Target, a Cupin 2 conserved barrel domain-containing protein from Methylocystis: MPRRQNRRSDRFVDRERLLAAMGGCRETIAREQARMEISGPLYFSSSTVLAAIDGLALMLTGRRDYFHLTGHGVHEGNAVEGRKPMLATRNLFANVPERLIDEEITILVEFPGARIERIVSTGQASQPGFWCDQEQAEWVVLLRGSAGLLFEGEAAPRSLRPGDYVEIPAHARHRVEWTDANEATVWLAVHVGGKAG

Starting binder, a nanobody (VHH): EVKLVESGGGLVQPGGSLRLSCAASGRSISGLSLGWYRQTPGKQRDLVAGITSTGSAGFGDSVKGRFTISRDNTKNTVYLQMNSLKPEDTAVYYCAAGDRKSRLDFEFDYWGQGTQVTVSS

The predicted pose of the binder on its target:
Amino acid sequence: MPRRQNRRSDRFVDRERLLAAMGGCRETIAREQARMEISGPLYFSSSTVLAAIDGLALMLTGRRDYFHLTGHGVHEGNAVEGRKPMLATRNLFANVPERLIDEEITILVEFPGARIERIVSTGQASQPGFWCDQEQAEWVVLLRGSAGLLFEGEAAPRSLRPGDYVEIPAHARHRVEWTDANEATVWLAVHVGGKAG
Amino acid sequence: EVKLVESGGGLVQPGGSLRLSCAASGRSISGLSLGWYRQTPGKQRDLVAGITSTGSAGFGDSVKGRFTISRDNTKNTVYLQMNSLKPEDTAVYYCAAGDRKSRLDFEFDYWGQGTQVTVSS
């Protein structure tokens, strides 16, 4: 049977959310299996659920072993075994690429009305004639490298060096004139404020 | 592969408004950058507006606060609200999408067929 038109399609699946839920469920079941009688019906049934989760992981990612890669078949993304610790310490300067075609933007945390991002630039700049104009206010600090940030109406870009920070009001038109060509520039951006809903 | 189909174009008087819609099929737009370009006869396409997968938006100089871009990932659709239209806004408007995740420029891999907007009295 074909799916309903336009309203039901695999393309609308939030894969990241689904994988996260599967990983949490899988971890909990695996932990509780240590307490189960190995030949009992609960152990058997829960093992069937684990296998089904791995089958769905195959459909979503192409990898049946997606949730158990840490100790086998080494992949560079071992941290993707379905769950990351809620309280893990991370470092903004970890895995900073030296060369990028496009900036790397990583969402570090997102709350209703706020988003914190790491941005890595390796010489990128705003395309000519284009101005950023955003609904949310932004607080941005440059942590490594250097950049030129131009606001509409100002005569010259502001040259930013590590430690410099700027508040960009909602709808303030701005552009990145340049970022350091010789080293990676690391920005921390905090987007805040309500959106017209 | 993404298929993009524009709608909402037409003839409008100066000072009027139009809302363009672009329906995507084949893939979810939730991970894509989206945008609108326009082209007048004999000229290169101009970037009108772009919006990243995280909702950051930017606009070309020529539309200066008159246009708004939005996306609705649940309807797999991107919109361009065009207000205070001028004769120089007359063009074919193209919806576009790409996998590129840049907040500084927009280059697109997938293009719609275009919809005509004519601003004339």

The site is made of loops and strands of the target. In the starting complex, the binder's CDR3 meets an acidic loop, forming salt bridges from Arg100 to target Asp102 and from Arg103 to target Glu103. Binder Leu104 rests against the target loop running from Gln124 to Gln127. Binder Phe106 and framework Leu47 both contact target Phe130 on the adjoining strand, while framework Asp61 hydrogen-bonds to target Gly129 and Trp131.

All structures are modeled, and every statement about binding is a prediction drawn from them rather than a measurement. Residues are numbered sequentially along each chain, not by an antibody scheme. Each variant carries one binder mutation and is compared with the reference, the best design up to that point.

Arg103Trp, in CDR3, is predicted to destabilize the complex. The arginine lies against target Ile119 and pairs with Glu103, whereas the tryptophan variant cannot be placed reliably. Loss of the charge pair is a plausible cause, although the new contacts are unknown.

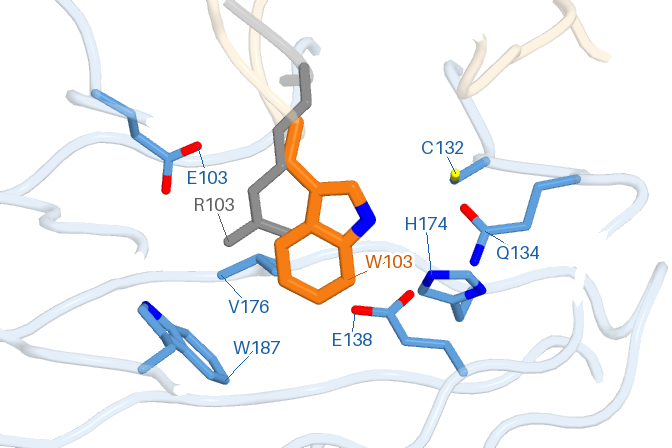
Arg103Trp near target Glu103, Cys132 and Val176, with the old side chain in gray, the new one in orange and target residues in blue. Only one of the repeated predictions is pictured each time, with dashes for its possible hydrogen bonds; only those that persist from model to model count as bonds in the text.

Ala57Asn, in CDR2, leaves predicted binding about the same. Alanine only grazes target Asp133, while asparagine makes a main-chain hydrogen bond with target Trp131 and another hydrogen bond to Arg173. These bonds may only repay the cost of taking polar groups out of water, and the mutation is not kept.

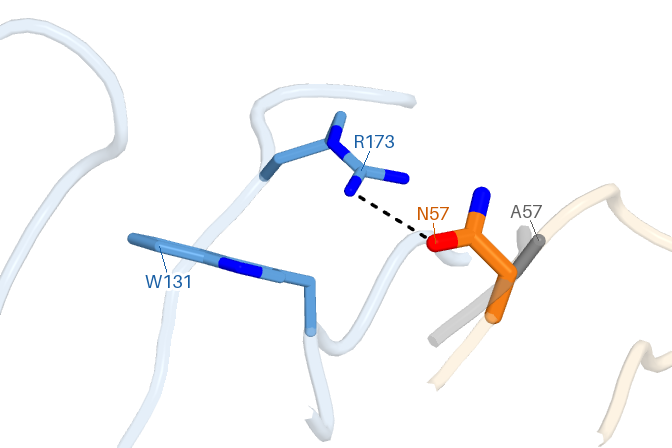
Ala57Asn with target Trp131 and Arg173, the old binder superimposed on the new pose.

The CDR2 variant Phe59Tyr comes out level with the reference in the prediction. Phenylalanine makes only marginal contact with target Gly129, Phe130 and Trp131. With tyrosine the binder shifts, pairing its backbone with target Trp131 and contacting Asp133, but binder Leu104 loses contact with target Ser126. The gains and the loss may cancel.

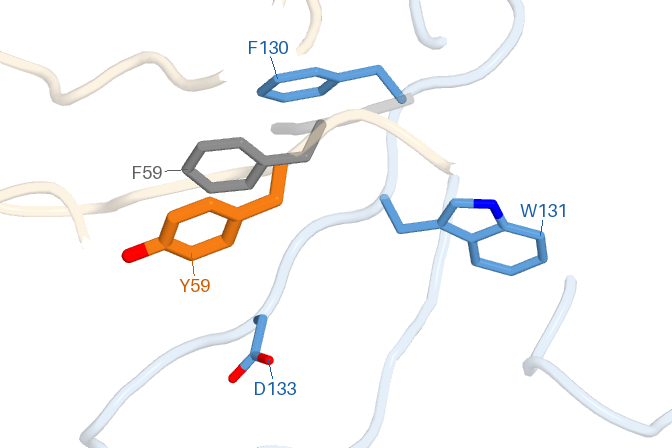
Phe59Tyr beside target Phe130, Trp131 and Asp133.

With Arg100Phe, in CDR3, predicted binding is weaker. Arginine sits against target Asp102 and forms a salt bridge with it, which a neutral ring cannot do. That is the likely penalty, though the variant yields no dependable pose.

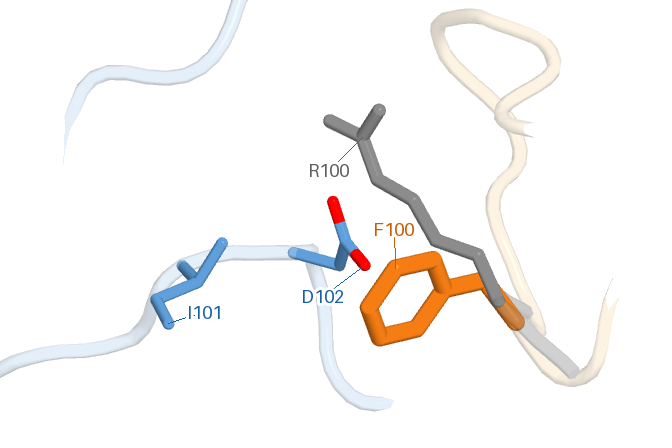
Arg100Phe with target Ile101 and Asp102, the variant superimposed on the earlier design's pose.

Phe59Met makes no appreciable difference to predicted binding. The binder moves, and light contact with target Gly129 to Trp131 gives way to a backbone hydrogen bond with Trp131. Tyrosine makes the same bond, which suggests that it needs no particular side chain.

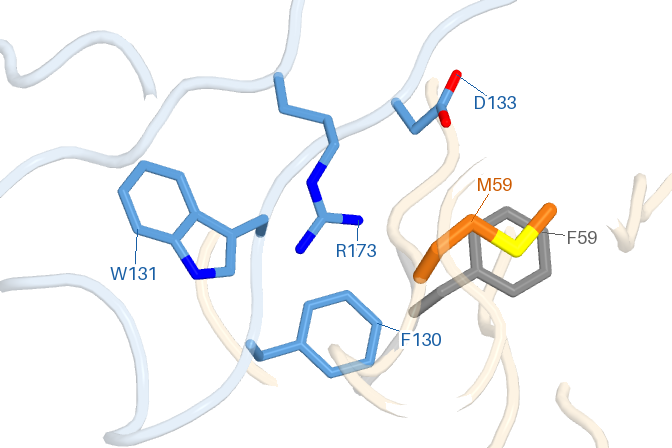
Phe59Met beside target Phe130, Trp131, Asp133 and Arg173.

The Arg100Tyr variant is predicted to bind worse. As with phenylalanine, the charge that pairs with target Asp102 is removed and the binder's placement is uncertain. A hydroxyl on the ring appears to be no substitute for that charge.

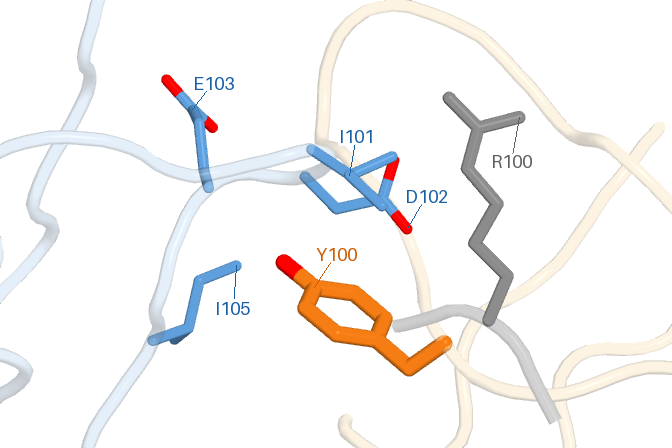
Arg100Tyr with target Ile101, Asp102, Glu103 and Ile105, the variant superimposed on the earlier design's pose.

Arg27Tyr, in CDR1, is about neutral in the prediction. Arginine has no consistent partner on the target, and tyrosine, in a shifted pose, only brushes target Phe12, Val13 and Asp14. The position seems peripheral, and the starting design remains the reference.

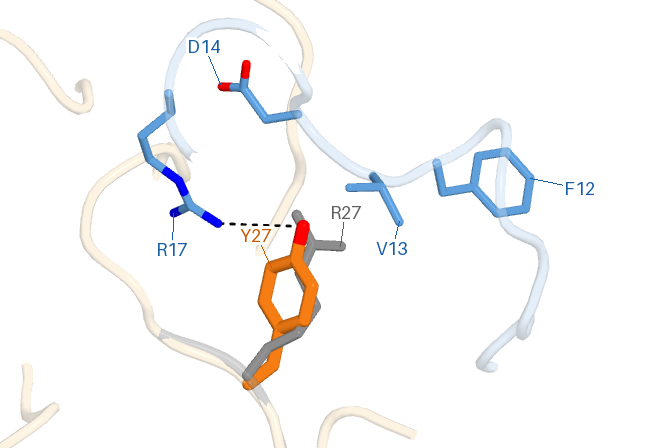
Arg27Tyr with target Phe12, Val13, Asp14 and Arg17, the old binder superimposed on the new pose.

Gly58Ala, in CDR2, is predicted to stabilize the complex greatly. Glycine scarcely reaches target Phe130 and Trp131, whereas alanine packs against Phe130 as the pose adjusts. The methyl group probably fills a small gap beside the aromatic ring, and it may also restrain a flexible backbone. This variant becomes the reference.

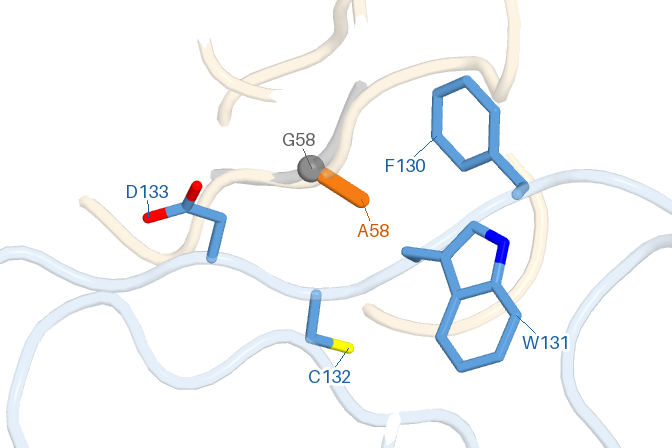
Gly58Ala beside target Phe130, Trp131, Cys132 and Asp133.

Asp105Gln, in CDR3, comes out ahead in the prediction. Both residues rest on target Gln127, but glutamine adds a hydrogen bond to the backbone of target Ala125. Its longer reach and ability to donate a hydrogen bond may explain the gain, and removing a negative charge near the target's acidic loop could also help. The mutation is carried forward with Gly58Ala.

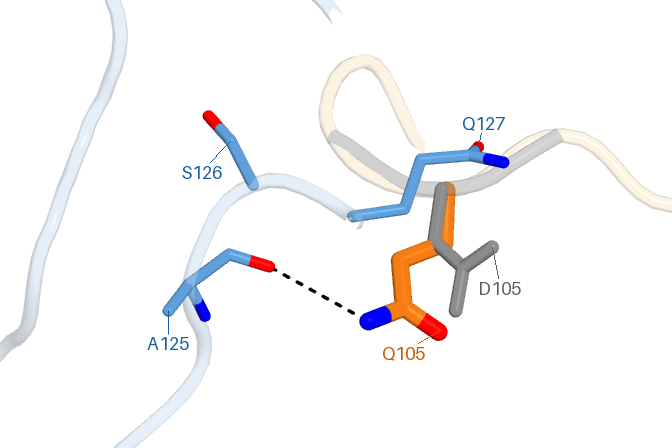
Asp105Gln beside target Ala125, Ser126 and Gln127.

Predicted binding is weaker with Ile51Leu, in CDR2. Isoleucine and leucine both touch target Gly197, so the contacts do not explain the result. Isoleucine stays.

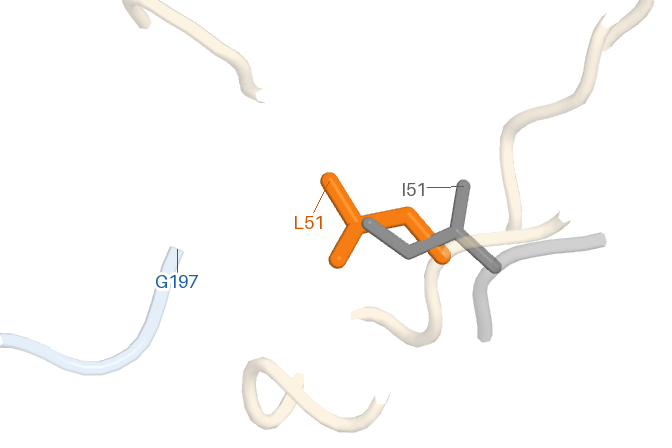
Ile51Leu beside target Gly197.

The CDR2 variant Ser56Tyr is predicted to bind better. Serine makes only glancing contact with target Arg115. In a shifted pose, tyrosine lies against target Ile105, Glu117, Gln134 and His191, and hydrogen-bonds to Glu117 and His191. A large ring with a polar tip appears well matched to this mixed surface, which is formed mostly by strands. The mutation joins Gly58Ala and Asp105Gln in the reference.

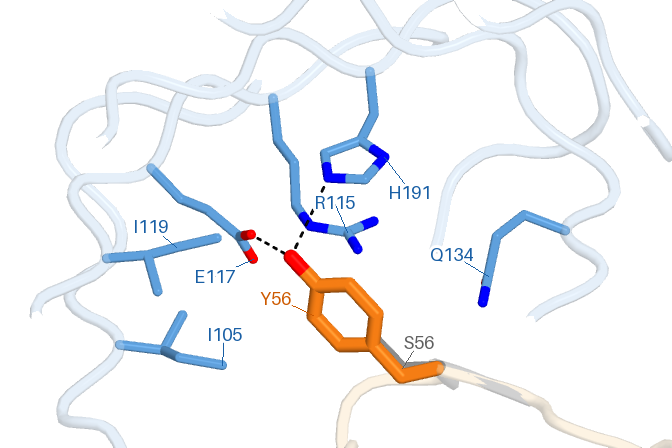
Ser56Tyr with target Ile105, Arg115, Glu117, Gln134 and His191, the old binder superimposed on the new pose.

Gly50Leu, in CDR2, falls far behind in the prediction. Leucine presses on target Phe130, which glycine hardly touches, and the binder is displaced. Binder Thr54 gains a backbone hydrogen bond to target Arg115, and binder Arg103 gains packing with target Glu103, but these do not compensate. The leucine probably crowds the space around target Phe130, a reminder that added contacts need not mean a better fit.

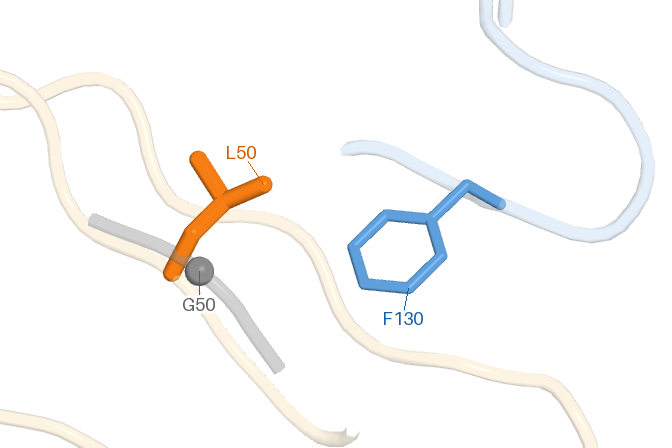
Gly50Leu beside target Phe130.

Phe59Tyr, now made in the updated reference, again leaves predicted binding essentially unchanged. Here phenylalanine already has the backbone hydrogen bond with target Trp131 and the contact with Asp133. Tyrosine reproduces both with no evident benefit from its hydroxyl, so phenylalanine is retained.

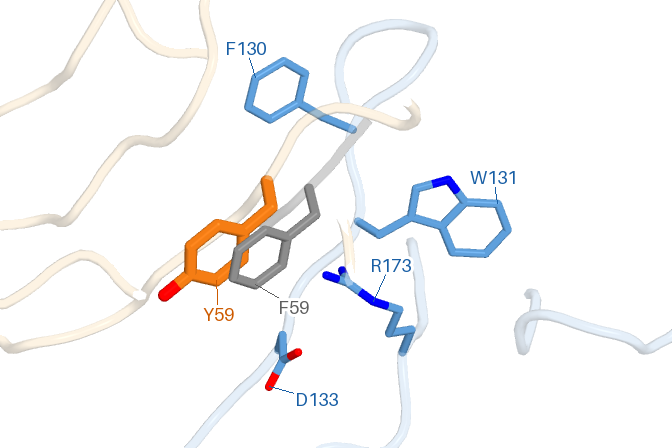
Phe59Tyr beside target Phe130, Trp131, Asp133 and Arg173.

Ala58Leu is predicted to destabilize the complex. Alanine contacts target Phe130, and leucine extends to Trp131 and Cys132 as well. Because alanine outranks both glycine and leucine, the space seems to suit a methyl group, with a larger side chain fitting only at a cost.

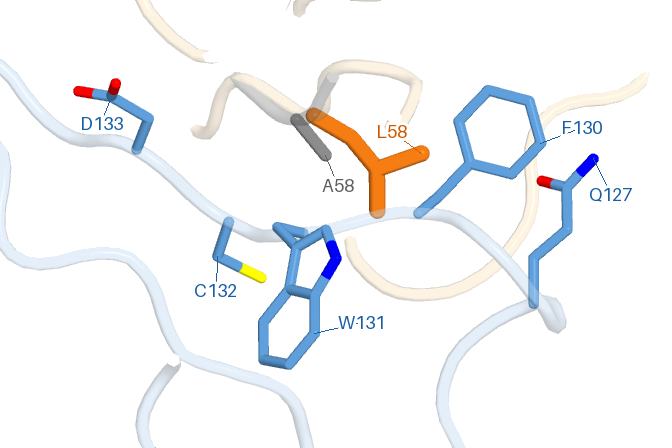
Ala58Leu beside target Gln127, Phe130, Trp131, Cys132 and Asp133.

When Arg100Tyr is made in the updated reference, predicted binding is much weaker. Arginine holds its salt bridge to target Asp102 despite lying near the positively charged target Arg11. Tyrosine loses the bridge and, with the binder repositioned, merely skims target Ile105. Any relief from repulsion appears to be outweighed by the missing charge pair, consistent with the earlier aromatic mutations here.

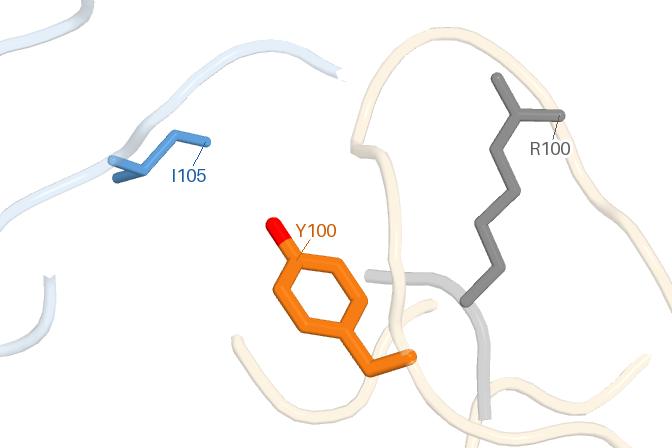
Arg100Tyr with target Ile105, the old binder superimposed on the new pose.

The CDR3 variant Leu104Asp is predicted to bind far worse. Leucine nestles among target Glu103, Gln124, Ala125, Ser126 and Val176, and its backbone hydrogen-bonds with that of target Gln127. Aspartate keeps the backbone bond and gains a hydrogen bond to target Ser126, but the pose shifts and only the packing with Ser126 survives. Lost nonpolar contact and a negative charge close to target Glu103 probably both contribute.

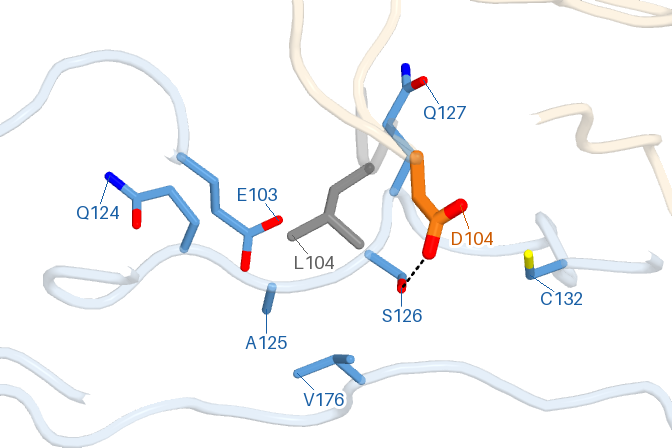
Leu104Asp among target Glu103, Gln124, Ala125, Ser126, Gln127 and Val176.

Arg103Ser comes out far behind in the prediction. Arginine forms a salt bridge with target Glu103 and stretches across target Ile105 and Ile119, whereas serine offers only a hydrogen bond to Glu103. Together with the tryptophan result, this suggests that neither polarity nor bulk alone replaces a long, positively charged side chain.

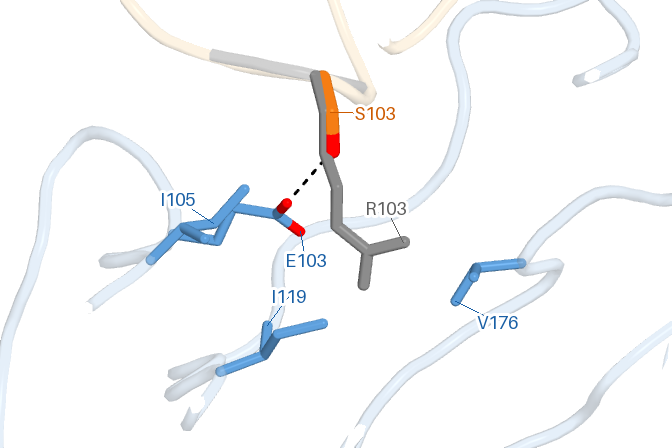
Arg103Ser beside target Glu103, Ile105, Ile119 and Val176.

The best design overall combines Ser56Tyr, Gly58Ala and Asp105Gln. It is predicted to bind far better than the starting design, and its interface is modeled with confidence.

Its sequence: EVKLVESGGGLVQPGGSLRLSCAASGRSISGLSLGWYRQTPGKQRDLVAGITSTGYAAFGDSVKGRFTISRDNTKNTVYLQMNSLKPEDTAVYYCAAGDRKSRLQFEFDYWGQGTQVTVSS

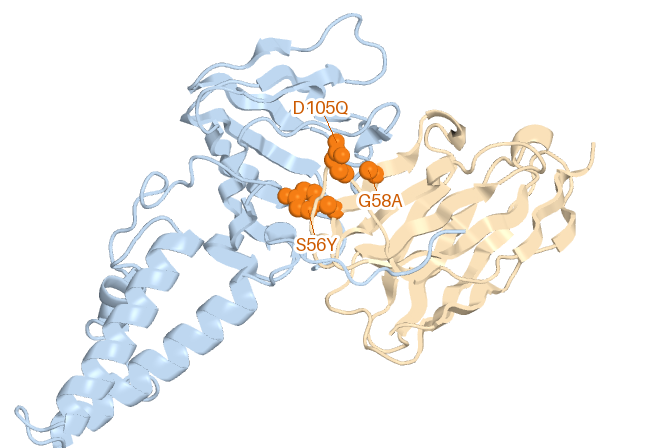
The whole final complex, with the target in pale blue, the binder in pale orange and the side chains that differ from the start as orange spheres.

For this target, the predictions favor a binder that engages through both CDR3 and CDR2. In CDR3 they favor arginines at 100 and 103 to pair with target Asp102 and Glu103, a hydrophobic leucine at 104 to fit between the target's Gln124 to Ser126 loop and Val176, and a neutral hydrogen-bond donor, glutamine, at 105. The final model also has salt bridges from binder Lys101 to target Asp14 and from binder Glu107 to target Arg7 and Arg11, though no variant tests them.

In CDR2, the predictions favor tyrosine at 56, which both packs and hydrogen-bonds at target Glu117 and His191, and a small alanine at 58, which joins binder Leu47 and Phe106 around target Phe130. Binder position 59 pairs with target Trp131 through its backbone and tolerates phenylalanine, tyrosine or methionine. Glycine is preferred to leucine at 50, as is isoleucine at 51. The changes to avoid, according to the predictions, are removing the positive charge at binder position 100 or 103, placing an acid at 104, and adding bulk at 50 or going beyond alanine at 58, where room beside target Phe130 appears limited.